# Designing a minibinder against an NmrA family protein

The target is an NmrA family NAD(P)-binding protein from Myxococcota.

Target sequence: MLDPAGFVDGRRLLTVIRTDRPIALIAPEDIGKSAAAAIHDPATFNGVTLQLAGDLLTLPQIADILSRLDGKEYVVQSGTVEEAVAAGLHPGVARGLTYMNVAPVLARPELARSYGLSLMSFETWARQRRGLT

Starting binder: RRRRRRRRRRAAVRIELAPGVSFSRTAPASASPRRVARRVTRLARRRLRRVGFRDSHAPPGRLEVRELR

Backbone model:
Amino acid sequence: MLDPAGFVDGRRLLTVIRTDRPIALIAPEDIGKSAAAAIHDPATFNGVTLQLAGDLLTLPQIADILSRLDGKEYVVQSGTVEEAVAAGLHPGVARGLTYMNVAPVLARPELARSYGLSLMSFETWARQRRGLT
Amino acid sequence: RRRRRRRRRRAAVRIELAPGVSFSRTAPASASPRRVARRVTRLARRRLRRVGFRDSHAPPGRLEVRELR
């Protein structure tokens, strides 16, 4: 989860996730739509394991998008578990997020599209939540 | 040899949001797509909130589908 609600003072993302690799992002609404599509088309989806992503972005790329949309500077503060906890991140969240630094990123937006699923980009999601088009 | 009636065909989806963070949903193929989507979205948000995520893009999602007989 990477949205303004997770930023300290709404502009700083405090995390342990490294900033030099993309992460896969998907809107919760698209998770729901994908599940509904799969249930209603078992001929296509039965036996399929699908890695869902609407976008692949680094944390700095996410911050840049938000900065442009809001006209405010958004920054990422990434550190070790100890550093993040000292700065205020819940210890359980900090430890729980560390898998993102070692897990391979297998999801690609193209995979979902090959199954007829159109998943929104991060910017589209962010614009929708702001009432923008 | 003929399969049983297909009137109540059901499918299951399993969604994994993160290691150890998953849920499943079963529904008949006749269920309303919008209703299924809303319920799964709500479940996904609940699980994400439990691990410290809020209304946002989740980490990579993994969807597994199995038709139930």
């Amino acid at each position: 989860m990477l949205d303004p609600a997770g930023f300290v003072d709404g502009r700083r993302l405090l995390t342990v996730i490294r900033t030099d690799r993309p992460i896969a992002l998907i809107a919760p609404e698209d998770i729901g739509k994908s599940a509904a599509a799969a249930i209603h088309d078992p001929a296509t989806f039965n036996g399929v394991t699908l890695q869902l992503a609407g976008d692949l972005l680094t944390l700095p790329q996410i911050a840049d998008i938000l900065s442009r949309l809001d006209g405010k500077e958004y920054v990422v503060q990434s550190g070790t578990v100890e550093e993040a906890v000292a700065a205020g991140l819940h210890p359980g969240v900090a430890r729980g997020l560390t898998y993102m630094n070692v897990a391979p990123v297998l999801a690609r937006p193209e995979l979902a599209r090959s199954y007829g699923l159109s998943l929104m980009s991060f910017e589209t999601w962010a614009r929708q939540r702001r009432g923008l088009t | 040899r003929r399969r049983r009636r297909r009137r109540r065909r059901r499918a299951a989806v399993r969604i994994e949001l993160a290691p150890g963070v998953s849920f499943s949903r079963t529904a008949p193929a006749s269920a309303s797509p919008r209703r299924v989507a809303r319920r799964v979205t709500r479940l996904a948000r609940r699980r994400l909130r439990r691990v410290g995520f809020r209304d946002s893009h989740a980490p990579p999602g993994r969807l597994e589908v199995r038709e139930l007989r």

Every structure and change in binding described here comes from a computational model, and none has been measured.

## The binder's second helix and the loop after it

The first variant, V51A, leaves predicted binding about the same. Binder V51, in the second helix, only grazes target V93, and alanine just brushes V93 and H90. Nearby binder residues F53 and S56 pick up contacts, to no net effect. The starting binder remains the working design.

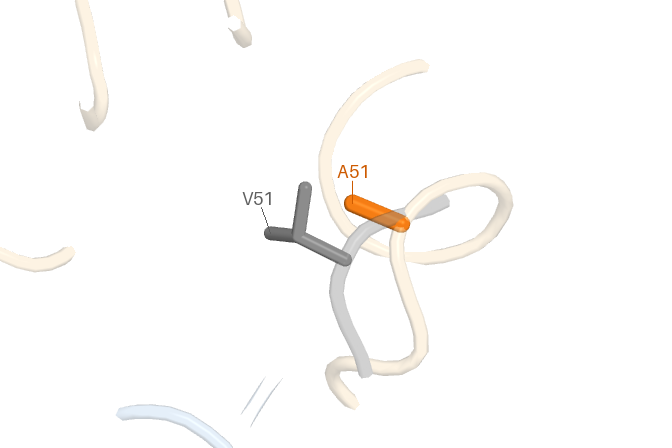
V51A, with no target residue near enough to draw, in the close-up colours of gray for the old side chain, orange for the new and blue for the target. In every panel, a dashed line is a polar contact in that particular model; the text goes by what most predictions agree on, which may be fewer bonds.

Combining L48V with R66A brings a large predicted loss. Binder L48 in the helix and R66 in the third strand lie only lightly against target P28 and N46, respectively, and neither replacement holds a steady contact. The binder shifts, its S56 and H57 leave target W125, and its G61 loses backbone hydrogen bonding to target L52. One or both original residues may help hold the binder in shape.

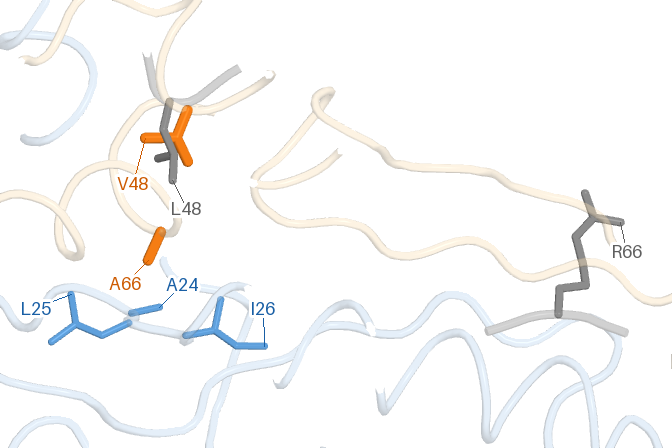
R66A and L48V near target A24, L25 and I26, with the old binder overlaid on the new pose.

With A11V and H57P together, predicted affinity rises. In the binder's first strand, valine keeps alanine's contact with target I39 and also reaches P42. In the loop, proline retains histidine's packing against target L25, F122 and W125 but gives up I26 and A27, while binder D55 forms a salt bridge with target R129. Both new side chains are nonpolar and meet nonpolar surfaces, though their shares of the gain cannot be separated. The pair enters the working design.

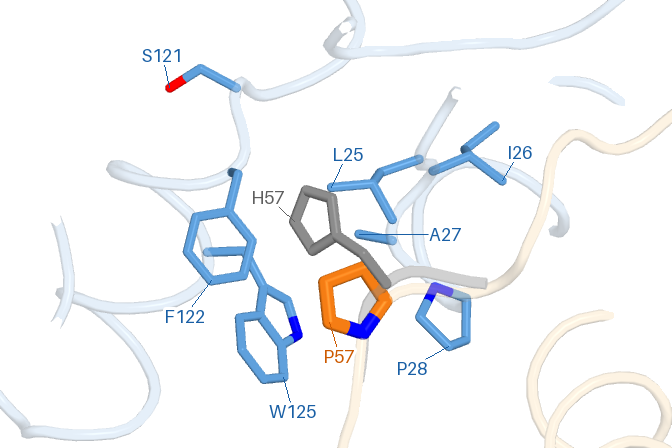
H57P among target residues including L25, F122 and W125.

Next come L17I and L48F, which together make no real difference to predicted binding. Position 17 of the binder stays peripheral, brushing target Y99 and losing a faint touch on I31. Phenylalanine at 48 rests against target P28 and I31, while binder A37 loses target K33. The added hydrophobic contact yields no net benefit, and neither substitution is kept.

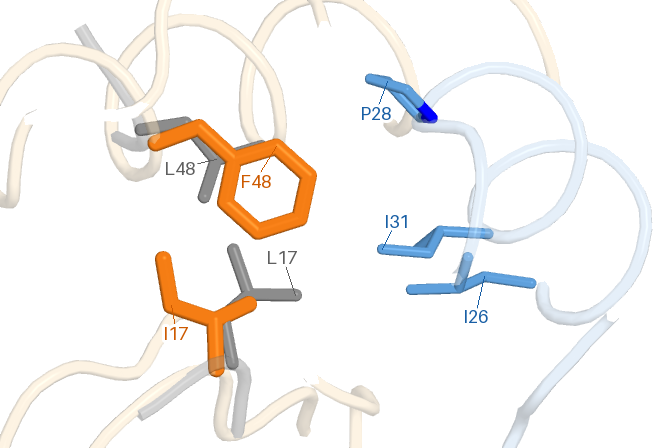
L48F and L17I, shown with target I26, P28 and I31.

## The third strand and the flanking loops

V65Y is predicted to bind worse. Binder V65 tucks against target A38 and F45, and its backbone hydrogen-bonds to G47 and V48, tying the third strand to a target strand. Tyrosine maintains none of this, and binder V11 and E67 also lose target P42. The ring is probably too bulky for a space that suits valine, so V65 stays.

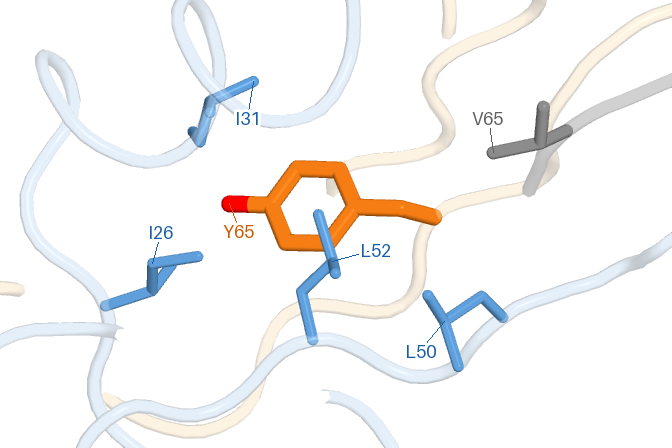
V65Y with target I26, I31, L50 and L52, the old binder superimposed on the new pose.

Predicted binding is essentially unchanged by the loop substitutions S30K and R54S. Serine or lysine at binder position 30 only skims target H40, and position 54 swaps a glancing contact with target D3 for one with M1. Binder R45 no longer sits near the like charge of target R129, but no benefit shows. Neither substitution is adopted.

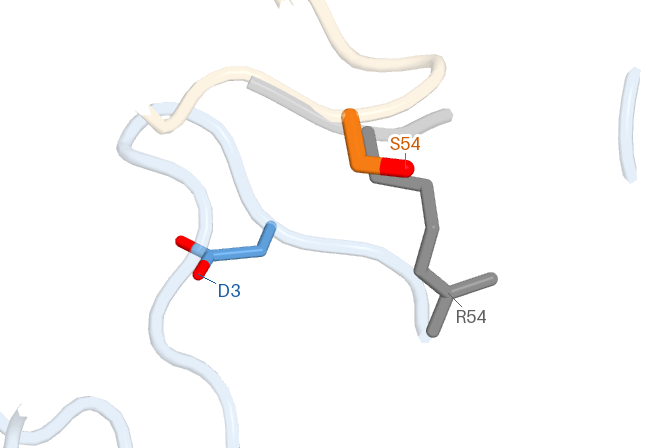
R54S beside target D3.

P57A is computed to be roughly neutral. Alanine in this binder loop still meets target W125 but loses proline's contacts with L25 and F122, so those appear dispensable. The earlier gain may therefore owe more to V11, or to removing histidine, than to the proline ring. The working design keeps P57.

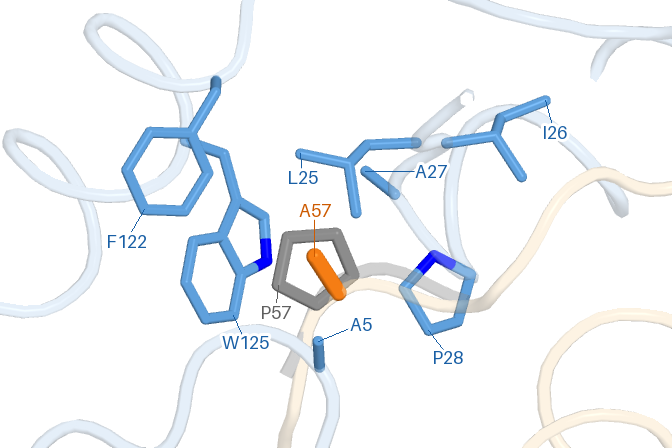
P57A facing target L25, F122, W125 and their neighbours.

When A44L is paired with E67H, predicted affinity falls sharply. Leucine in the binder's helix adds target P28 to alanine's contact with I31. Histidine in the third strand preserves glutamate's contacts with target P42 and N46, touches I39 and hydrogen-bonds to the backbone of A38. Elsewhere some contacts form, while binder V11, A27 and A37 lose target P42, I39 and G32, respectively. Larger side chains might disturb the fit, but the contacts do not clearly explain so large a loss. Both are discarded.

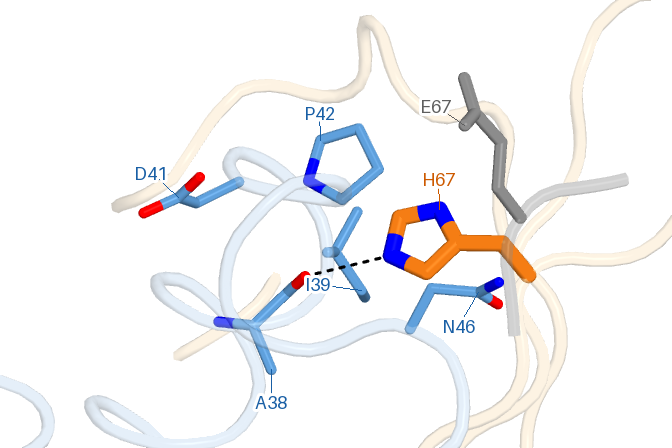
E67H alongside target A38, I39, P42 and N46.

## Around the target's central helix and adjoining strand

The variant carrying A18L and L63K is strongly unfavorable in the prediction. In the working design, binder A18 lies against target Y99, while binder L63 nestles against target S34 and L52 and makes backbone hydrogen bonds with L50. The variant cannot be placed reliably on the target, so its contacts are unknown. Burying lysine's charge in leucine's place is a plausible cause, although the extra bulk at 18 may contribute. Neither is retained.

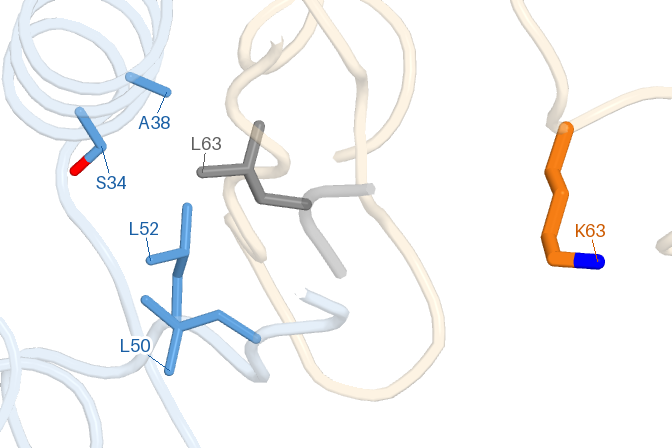
L63K overlaid on the earlier design's pose, with target S34, A38, L50 and L52.

V13I produces no appreciable predicted gain or loss. Either side chain in the binder's first strand leans on target I39, and isoleucine's extra carbon finds no new partner. Valine stays.

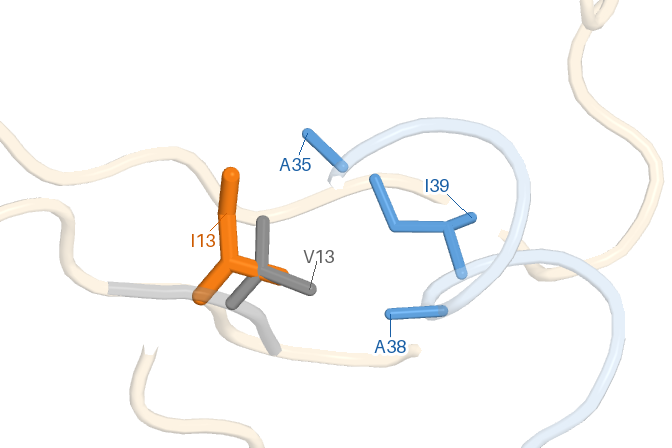
V13I next to target A35, A38 and I39.

For A29E, predicted affinity holds about level. This binder loop residue hydrogen-bonds to target H40 through its backbone, which glutamate does just as alanine did. The longer side chain also lies against H40 and P42, apparently adding little, and is not carried forward.

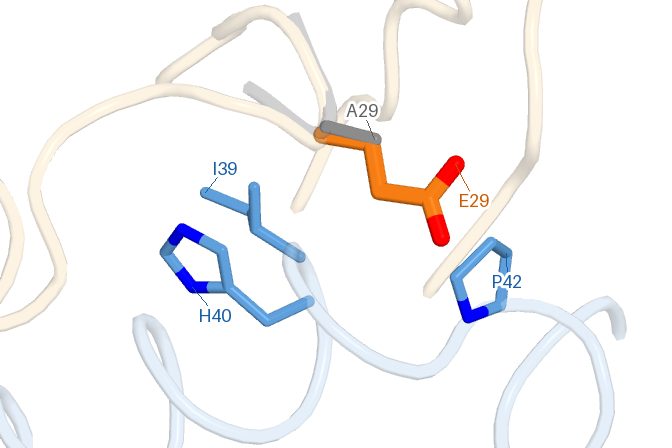
A29E near target I39, H40 and P42.

Introducing V36R and L63R causes a steep predicted loss. Binder V36 normally presses against target A36, helix to helix, and binder L63 occupies the space by target S34 and L52. With the arginines, the model finds no dependable binding arrangement. Long, charged side chains seem ill suited to these close-packed sites, though either could be responsible. The working design is left as it was.

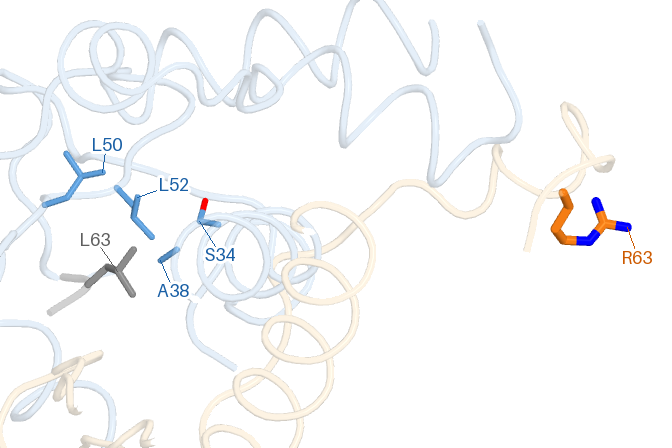
L63R placed on the earlier design's pose beside target S34, A38, L50 and L52.

A58T with L63A reduces predicted binding. Threonine at binder position 58 preserves the backbone hydrogen bond to target I26. Alanine at 63 stays bonded to the backbone of target L50 and now packs against that residue, but loses S34 and L52. Leucine's filling of this space probably matters, which fits the lysine and arginine variants too, although position 63 is never changed alone. This pair is also set aside.

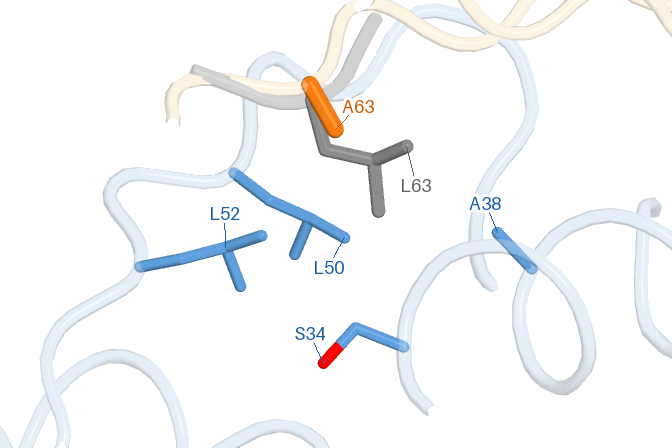
L63A with target S34, A38, L50 and L52.

## Near target I31 and along the paired strands

G61T is computed to be favorable. Glycine at the start of the binder's third strand offers only backbone hydrogen bonding to target L52. Threonine keeps this and adds side-chain packing against target I31 and L52. Its branched shape also suits a strand, so it may steady the pairing while filling a gap. T61 joins the working design.

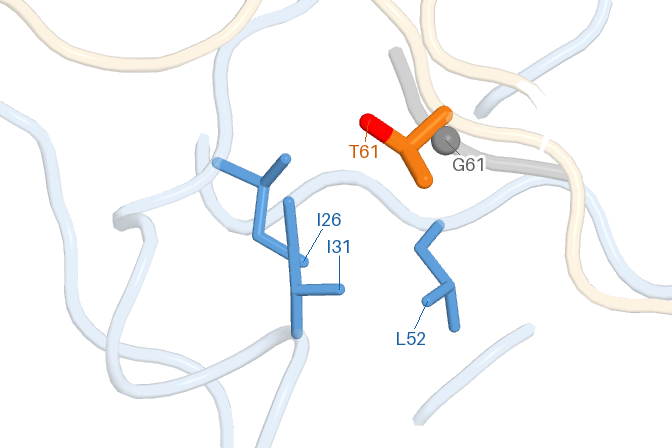
G61T against target I26, I31 and L52.

L48F, this time alone, gives a predicted loss. Binder L48 scarcely reaches target P28, whereas phenylalanine settles on I31, and binder F53 gains a contact with target P4. The same substitution was neutral alongside L17I, before T61 arrived. Since T61 also touches I31, the ring may now crowd that area, but the contacts do not establish this. Leucine stays.

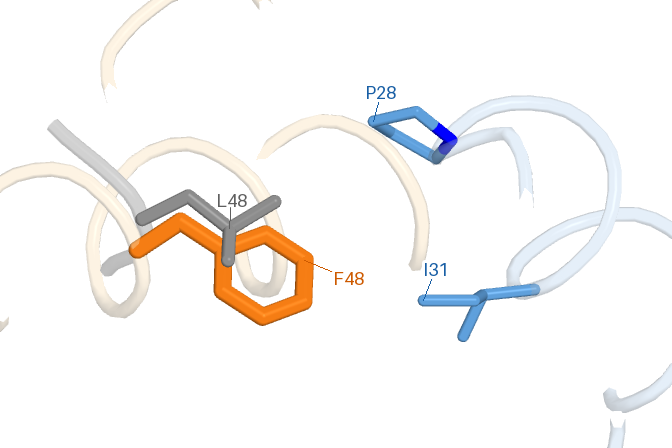
L48F with target P28 and I31.

With E64M, predicted binding is about what it was. Glutamate and methionine both lie across target T49 from the binder's third strand, suggesting that the charge matters little here. E64 is kept.

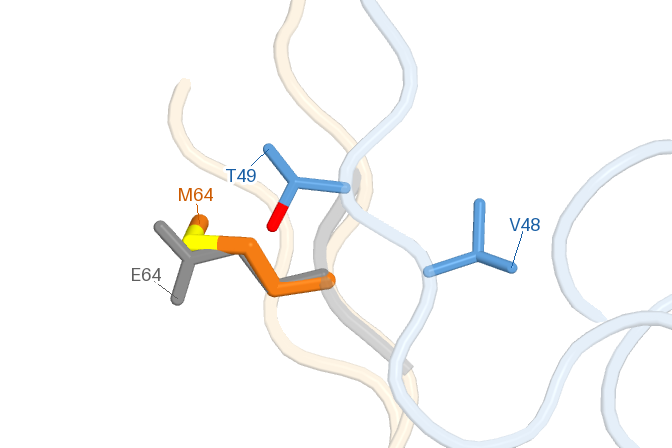
E64M beside target V48 and T49.

## What this target wants from a binder

The best design overall carries A11V, H57P and G61T. It is predicted to bind far better than the starting binder, and the model is confident in its interface.

Final binder: RRRRRRRRRRVAVRIELAPGVSFSRTAPASASPRRVARRVTRLARRRLRRVGFRDSPAPPTRLEVRELR

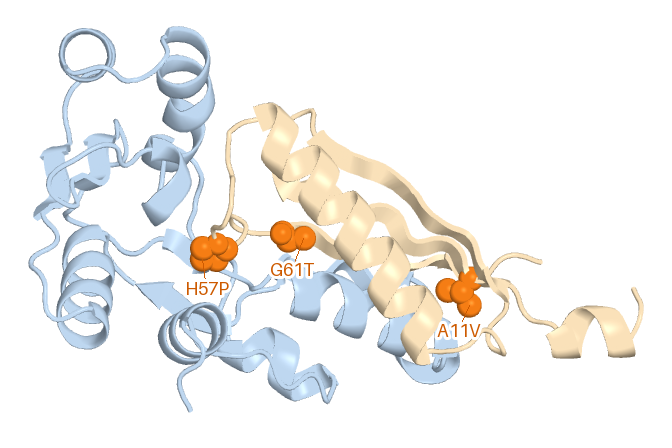
The final complex, with the target in pale blue, the binder in pale orange and the side chains that differ from the start as orange spheres.

The predictions favor a binder that pairs a strand with target G47 to L52 and fills the space beside it with well-sized side chains. That means threonine over glycine at binder position 61, against target I31 and L52, probably leucine at 63, against S34 and L52, and a compact valine at 65, against A38 and F45.

The target's central helix is covered mostly by small nonpolar residues. Binder V11 and V13 meet target I39, and binder V36, A37, V40 and A44 lie along target I31 to A36. Binder R45 adds a salt bridge to target E29, though it is never varied. In the binder's loop, proline or alanine at 57 serves against target W125, with D55 pairing with target R129 nearby.

The predictions argue against tyrosine at binder position 65 and against phenylalanine at 48 once T61 is present. Less directly, because these come in pairs, they disfavor charged or undersized residues at 63, arginine at 36, and the combinations A44L with E67H and L48V with R66A. The substitutions tried at binder positions 13, 29, 30, 51, 54 and 64 make little predicted difference. Extra contacts alone are a poor guide, and the modelled interface rewards side chains that fit while leaving the strand pairing intact.